# Substitutions in a minibinder against a bacterial HEPN domain protein

The starting design is a 63-residue minibinder that lays two helices against a largely helical surface of a bacterial HEPN domain-containing protein.

Starting design: SKQDELRDIQARKLRAVKQVHLTIKAINASDGRTRARYEARLEAVKQELRDLFPLDDAVRARP

Target: MADLEQARSMLRMAYKDFNALIGMQENSLFADEIFGLHVQQAVEKALKAWLCVNEDIYPLTHELARLLVLLENHGADVEKFWPLVQFTMFAVQARYEEGISDLDEPINRAIEIENVRELLTHVEQRIAA

In silico complex, binder last:
């Protein structure tokens, strides 16, 4: 129906961000801040797609924790995706004067690509069910 | 001011998100009672986030 069509559309857009992660994996020309922003974008869109499957209204937000809390409120098991909330910092850095988004921790690109793939696959299965 | 309150809430949300990240790392590096304590801390930080979102909404809704 309309919600499922929106879920599929959001998920397709999430895969565009995911494909960008694949392209950046072994290329140090791309700063970690750029990689992290695309992780945030992929995760945000995937969580919004998941909310569409539940017929939930999602807020216009980059705050991944808010989307996870909404999914939990409707009974979704999101525990293994909570580590991805750290990427919120890359979307909100401009609002914080000191620019402290993930400054003390380098990104392991291969690990994060697999974490995002796991989320995307999970949401695909929810849409197909 | 309303702007000052929203800025404070945003900072609190970002600190809580950082604490979620750090607490999950601690959980993954621990076992037994130590792990259980970190798991309880994670739930407390998640609850802080759950409380901050409606607070943010309430401040934005004020005239």
């Amino acid at each position: 129906m309309a919600d499922l069509e929106q879920a599929r559309s959001m998920l397709r857009m999430a895969y565009k961000d995911f494909n960008a992660l694949i392209g950046m994996q072994e290329n140090s020309l791309f700063a970690d801040e750029i990689f992290g922003l695309h992780v945030q974008q992929a995760v945000e869109k995937a969580l919004k797609a998941w909310l569409c499957v539940n017929e939930d209204i999602y807020p216009l937000t980059h705050e991944l924790a808010r989307l996870l809390v909404l999914l939990e409120n409707h009974g979704a098991d999101v525990e293994k995706f909570w580590p991805l909330v750290q990427f919120t910092m890359f979307a909100v850095q401009a609002r914080y004067e000191e620019g402290i988004s993930d400054l003390d921790e380098p990104i392991n690109r291969a690990i994060e690509i697999e974490n995002v793939r796991e989320l995307l696959t999970h949401v695909e299965q929810r849409i197909a069910a | 001011s309303k702007q000052d309150e929203l800025r404070d809430i945003q900072a609190r949300k970002l600190r809580a998100v950082k604490q979620v990240h750090l607490t999950i790392k601690a959980i993954n590096a621990s076992d037994g009672r130590t792990r259980a304590r970190y798991e309880a801390r994670l739930e407390a930080v998640k609850q802080e986030l759950r409380d901050l979102f409606p607070l943010d909404d309430a401040v934005r809704a004020r005239p």

On binder helix 1, L14, V17, V20 and I24 cover target W82, P83, V85, M89 and V92. Binder H21 hydrogen-bonds to target Q86, while K13 and K25 form salt bridges with target E63 and E105. On helix 2, L49 and F53 rest against the target around A65, and K46, R50 and D57 pair with target E79, E72 and R66. Binder E43 and D56 lie near like charges, target E79 and E63.

All structures and outcomes here are computed predictions, plausible but untested by experiment. Each design is made from, and compared with, the best so far, called the working design.

## Design 1

Q: What does L49R do on helix 2?

A: It is predicted to destabilize the complex greatly. Leucine sits against target A65, and the arginine variant cannot be placed reliably. A long, charged side chain probably suits this nonpolar spot poorly.

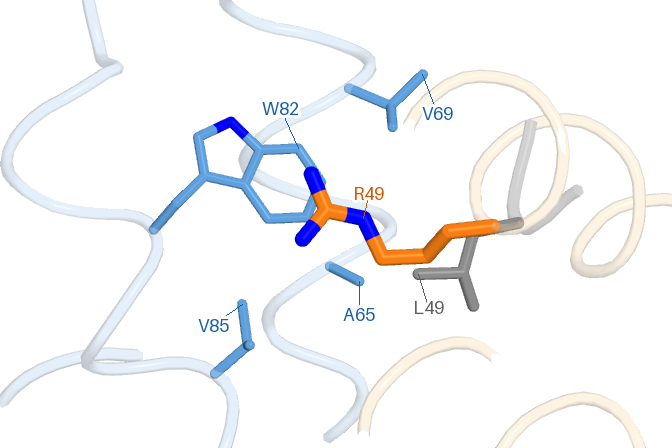
L49R overlaid on the earlier pose near target A65, V69, W82 and V85, with the old side chain gray, the new one orange and target residues blue. The close-ups each come from a single predicted structure, whose polar contacts are dashed; a bond that most other predictions lack is treated as absent in the text.

## Design 2

Q: How does the neighboring substitution R50V fare?

A: The prediction is a less stable complex. Valine keeps the contact with target V69 but gives up the salt bridge to E72, suggesting that the charge pair matters.

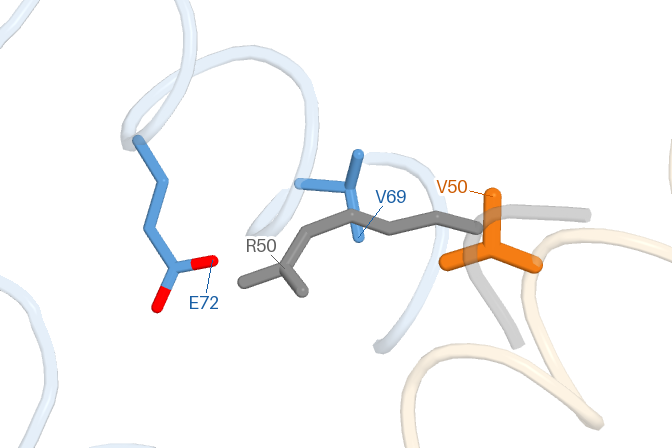
R50V beside target V69 and E72.

## Design 3

Q: What follows from I24N on helix 1?

A: It is predicted to stabilize the complex and enters the working design. Isoleucine lies against target W82 and P83, whereas asparagine only grazes P83. Binder L49 now reaches W82, so removing the β-branched side chain may let the helices settle differently.

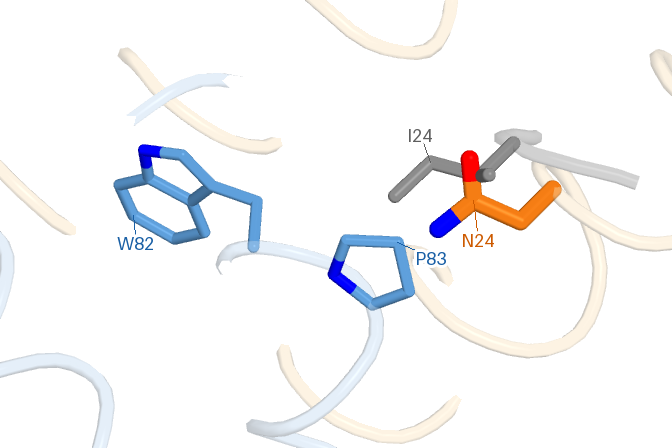
I24N beside target W82 and P83.

## Design 4

Q: What is the effect of L49T+F53Y?

A: Severe destabilization is predicted. Beforehand, L49 contacts target A65 and W82, and F53 covers A65, R66 and V69; afterward, no dependable pose emerges. Both substitutions bring hydroxyls to a mostly nonpolar patch, a plausible cost, though neither can be blamed alone.

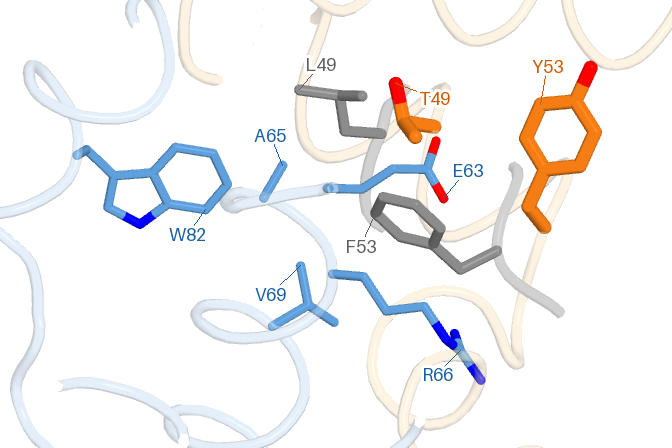
L49T+F53Y overlaid on the earlier pose, with target E63, A65, R66, V69 and W82.

## Design 5

Q: How does the complex respond to K25I?

A: Its predicted stability is essentially unchanged, and K25 stays. The salt bridge to target E105 disappears, as does the contact of L49 with target W82. Binder D56 gains a bridge to target R66, which may compensate, although K13 also nears that positive charge.

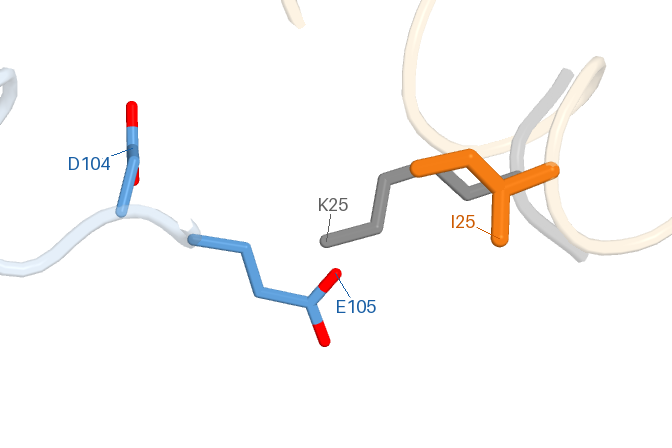
K25I beside target D104 and E105.

## Design 6

Q: What happens with V17Q+R50Y, one substitution on each helix?

A: The pair is predicted to destabilize the complex strongly. V17 touches target V85 and M89; glutamine touches A65, V85 and T88 and hydrogen-bonds to T88. Tyrosine stays on target V69 but replaces the E72 salt bridge with a hydrogen bond. The new bonds may not repay burying a polar amide, losing a charge pair, or both.

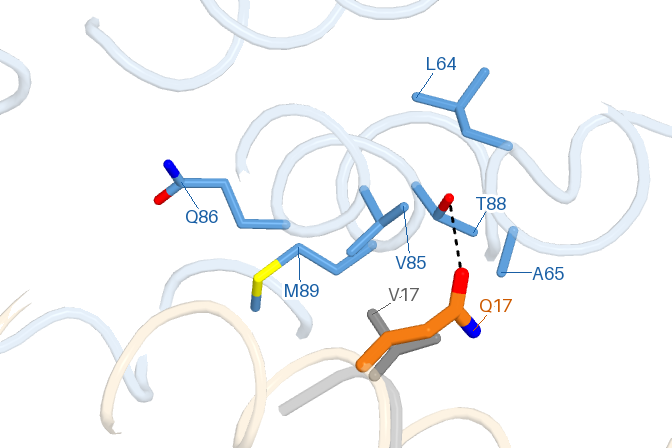
V17Q among target A65, V85, T88 and M89.

## Design 7

Q: What does K46F+L49P do?

A: A far less stable complex is predicted. K46 normally pairs with target E79 and, like L49, leans on W82. The variant has no trustworthy pose, but phenylalanine cannot form that salt bridge and proline tends to break helices, so either could contribute.

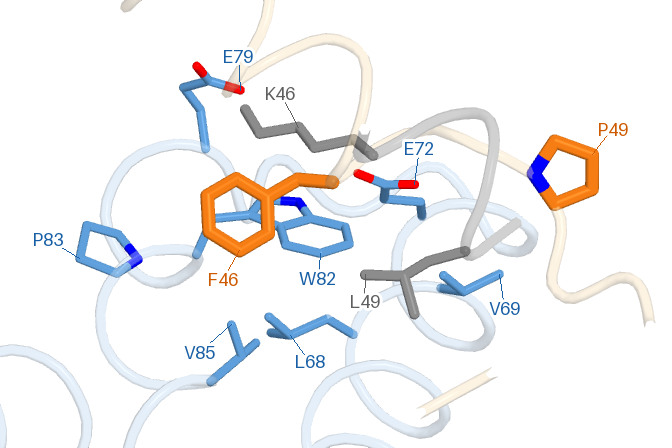
K46F+L49P overlaid on the earlier pose, with target V69, E79, W82 and V85.

## Design 8

Q: How does L42F+D57N fare?

A: Together they are predicted to stabilize the complex, and both are carried forward. L42 has no lasting target contact, whereas phenylalanine reaches target W82 and P83. N57 hydrogen-bonds to target R66, and binder D56 takes over the salt bridge, with K13 again near R66. N24 also settles onto target P83. The gain cannot be assigned to either substitution alone.

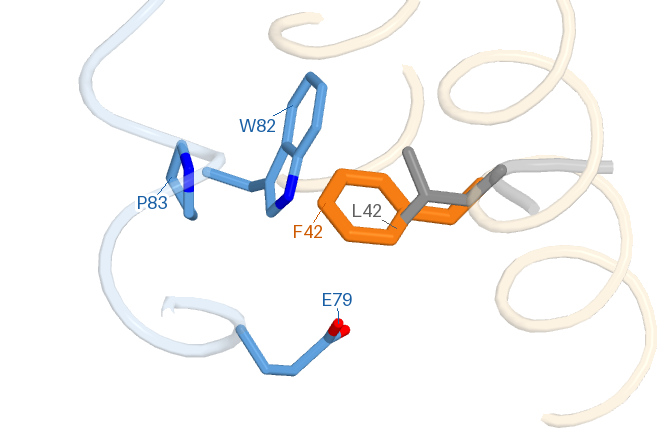
L42F beside target E79, W82 and P83.

## Design 9

Q: What comes of F53L?

A: This substitution is predicted to destabilize the complex. Leucine retains target R66 and V69 but loses A65. The broader aromatic ring seems to span this patch better.

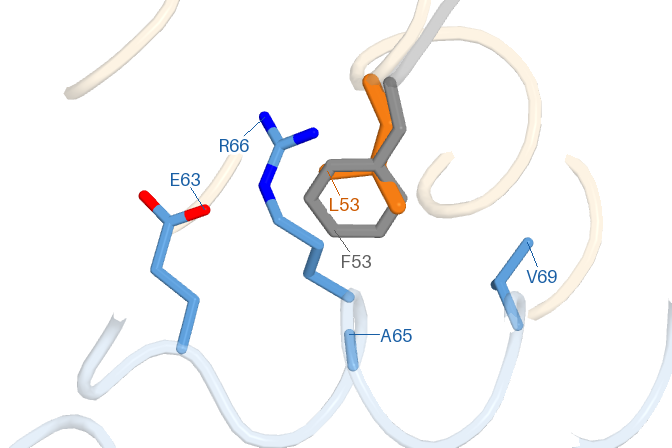
F53L with target E63, A65, R66 and V69.

## Design 10

Q: What does N24L change?

A: Predicted stability stays about level, so N24 remains. Either residue rests on target P83. Nearby contacts rearrange: V17 leaves target V85 and M89, for example, while V20 gains Q86. Polarity at position 24 therefore appears inessential.

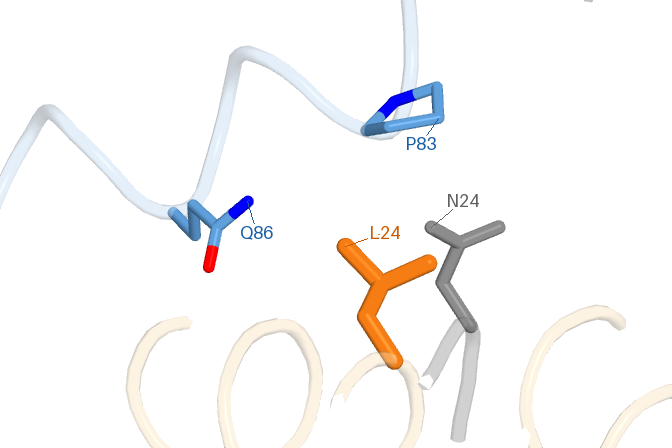
N24L beside target P83 and Q86.

## Design 11

Q: What is the result of F42Q?

A: It is predicted neither to stabilize nor to destabilize the complex appreciably, and F42 is kept. Glutamine loses the ring's contacts with target W82 and P83, which thus look dispensable. This hints, without proving it, that D57N matters more in design 8.

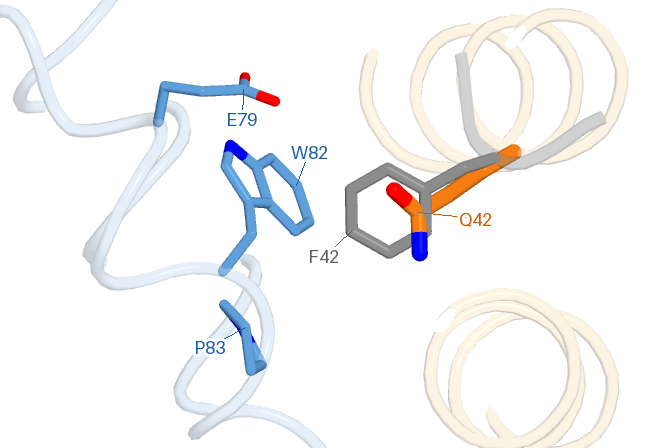
F42Q beside target E79, W82 and P83.

## Design 12

Q: How does the complex take D56N?

A: The predicted destabilization is large. Aspartate forms a salt bridge with target R66, which the similarly sized but neutral asparagine only brushes. The binder shifts, and K25 loses a bridge to target D104. With position 57 already neutral, D56 may supply the charge that anchors this end of the helix.

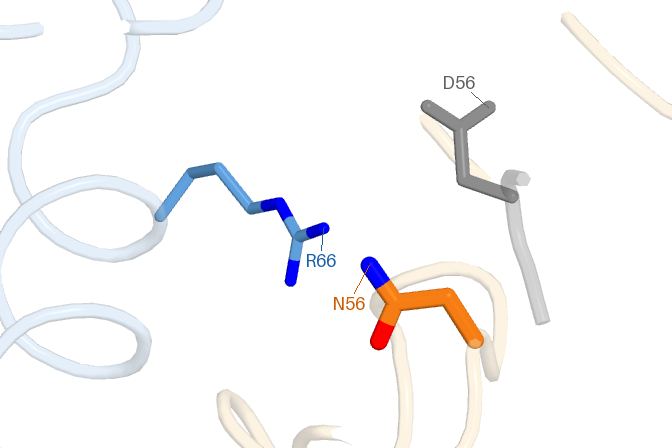
D56N near target R66, with the old binder overlaid on the new pose.

## Design 13

Q: What does Q10Y do on helix 1?

A: It is predicted to destabilize the complex. Glutamine skims target E63, and tyrosine makes only glancing contact with E63 and V92, which explains little. L14 gains target M89, but the bridge from D56 to target R66 is lost, a possible indirect cause.

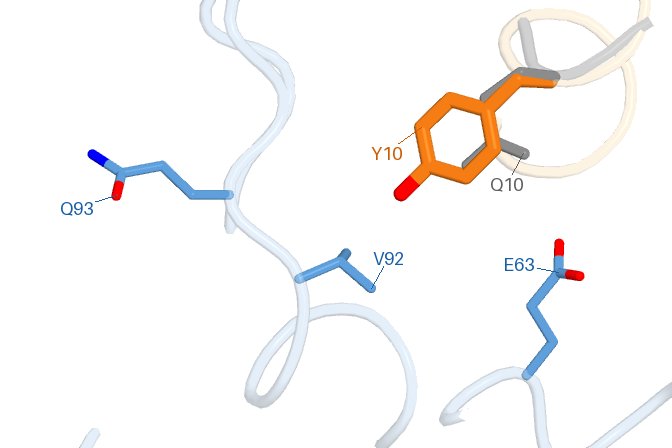
Q10Y with target E63, V92 and Q93.

## Design 14

Q: What follows from H21R?

A: The complex is predicted to be stabilized, and R21 joins the working design. Arginine preserves histidine's packing and hydrogen bond with target Q86, adding a salt bridge to D104 and a hydrogen bond to the E105 backbone. Its reach and charge likely suit this acidic loop. Binder V17 and V20 also pick up target T88 and P83, respectively.

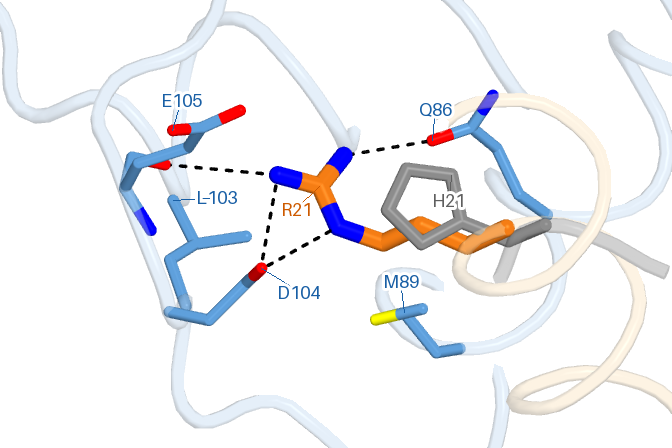
H21R with target Q86, M89, L103, D104 and E105.

## Design 15

Q: What happens with K18T+K46L?

A: These substitutions are predicted to destabilize the complex sharply. Position 18 has no persistent target contact before or after. Position 46 abandons target E79 and W82 for E63 as the binder adopts a different pose. Losing K46 is the likelier cause, though it is not tested alone.

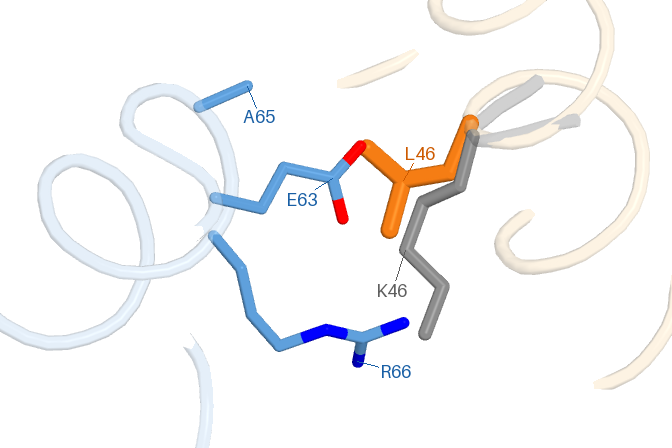
K46L near target E63, A65 and R66, with the old binder overlaid on the new pose.

## Design 16

Q: How does N24M+N57I fare?

A: Destabilization is predicted. Methionine maintains the contact with target P83, but isoleucine cannot hydrogen-bond to target R66 and scarcely meets it. K13 and V17 also lose packing against target E63 and V85. The missing hydrogen bond may matter, but the two substitutions cannot be separated.

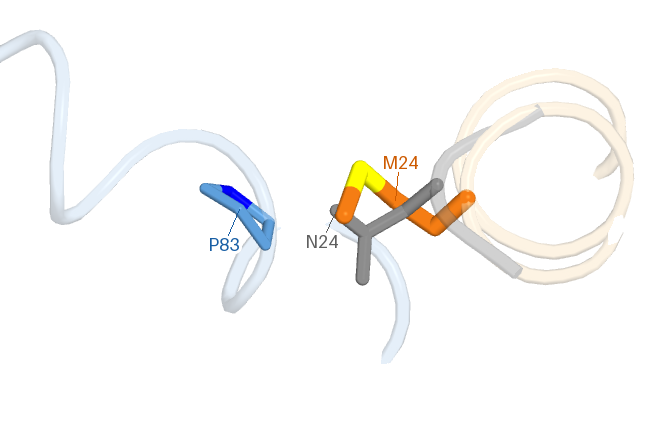
N24M beside target P83.

## Design 17

Q: What is the effect of R21N?

A: It is predicted to destabilize the complex. Asparagine still touches target Q86 but loses the hydrogen bonds to Q86 and E105 and the salt bridge to D104. K25 also lets go of D104. A short, neutral side chain apparently cannot engage the loop.

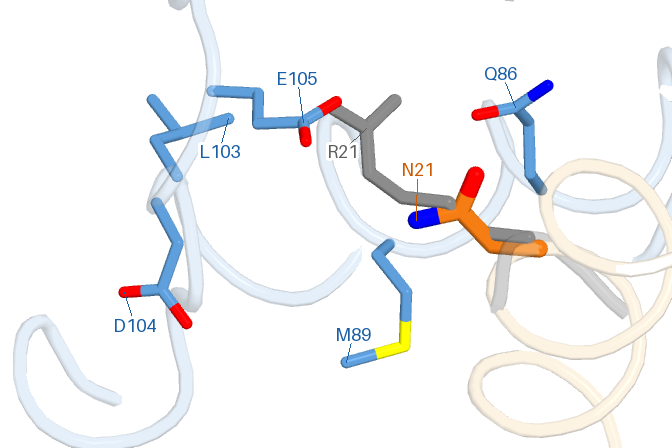
R21N with target Q86, M89, L103, D104 and E105.

## What this target wants

The best design carries I24N+L42F+D57N+H21R. It is predicted to form a far more stable complex than the starting design, with a confidently modelled interface.

Final design: SKQDELRDIQARKLRAVKQVRLTNKAINASDGRTRARYEARFEAVKQELRDLFPLDNAVRARP

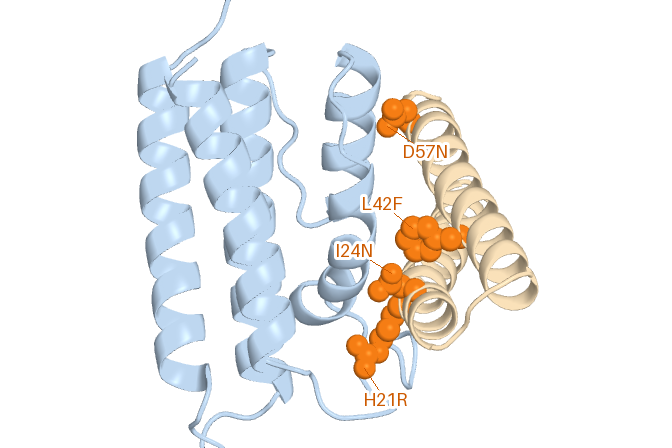
The final complex, with the target pale blue, the binder pale orange and side chains that differ from the start as orange spheres.

The predictions favor a nonpolar center: binder V17 and V20 over target V85, L49 against A65 and W82, and aromatic F53 across A65, R66 and V69.

Around it, they favor complementary charges. Binder position 21 does best with a long, positive side chain that links target Q86 to the D104–E105 loop. K46 and R50 meet target E79 and E72, while acidic D56 and hydrogen-bonding N57 share target R66.

Binder positions 24, 25 and 42 look more forgiving, accepting leucine, isoleucine and glutamine, respectively. The predictions argue against polar or charged residues in the center, proline within helix 2, a smaller side chain at 53, and removing the charges at 21, 46, 50 or 56.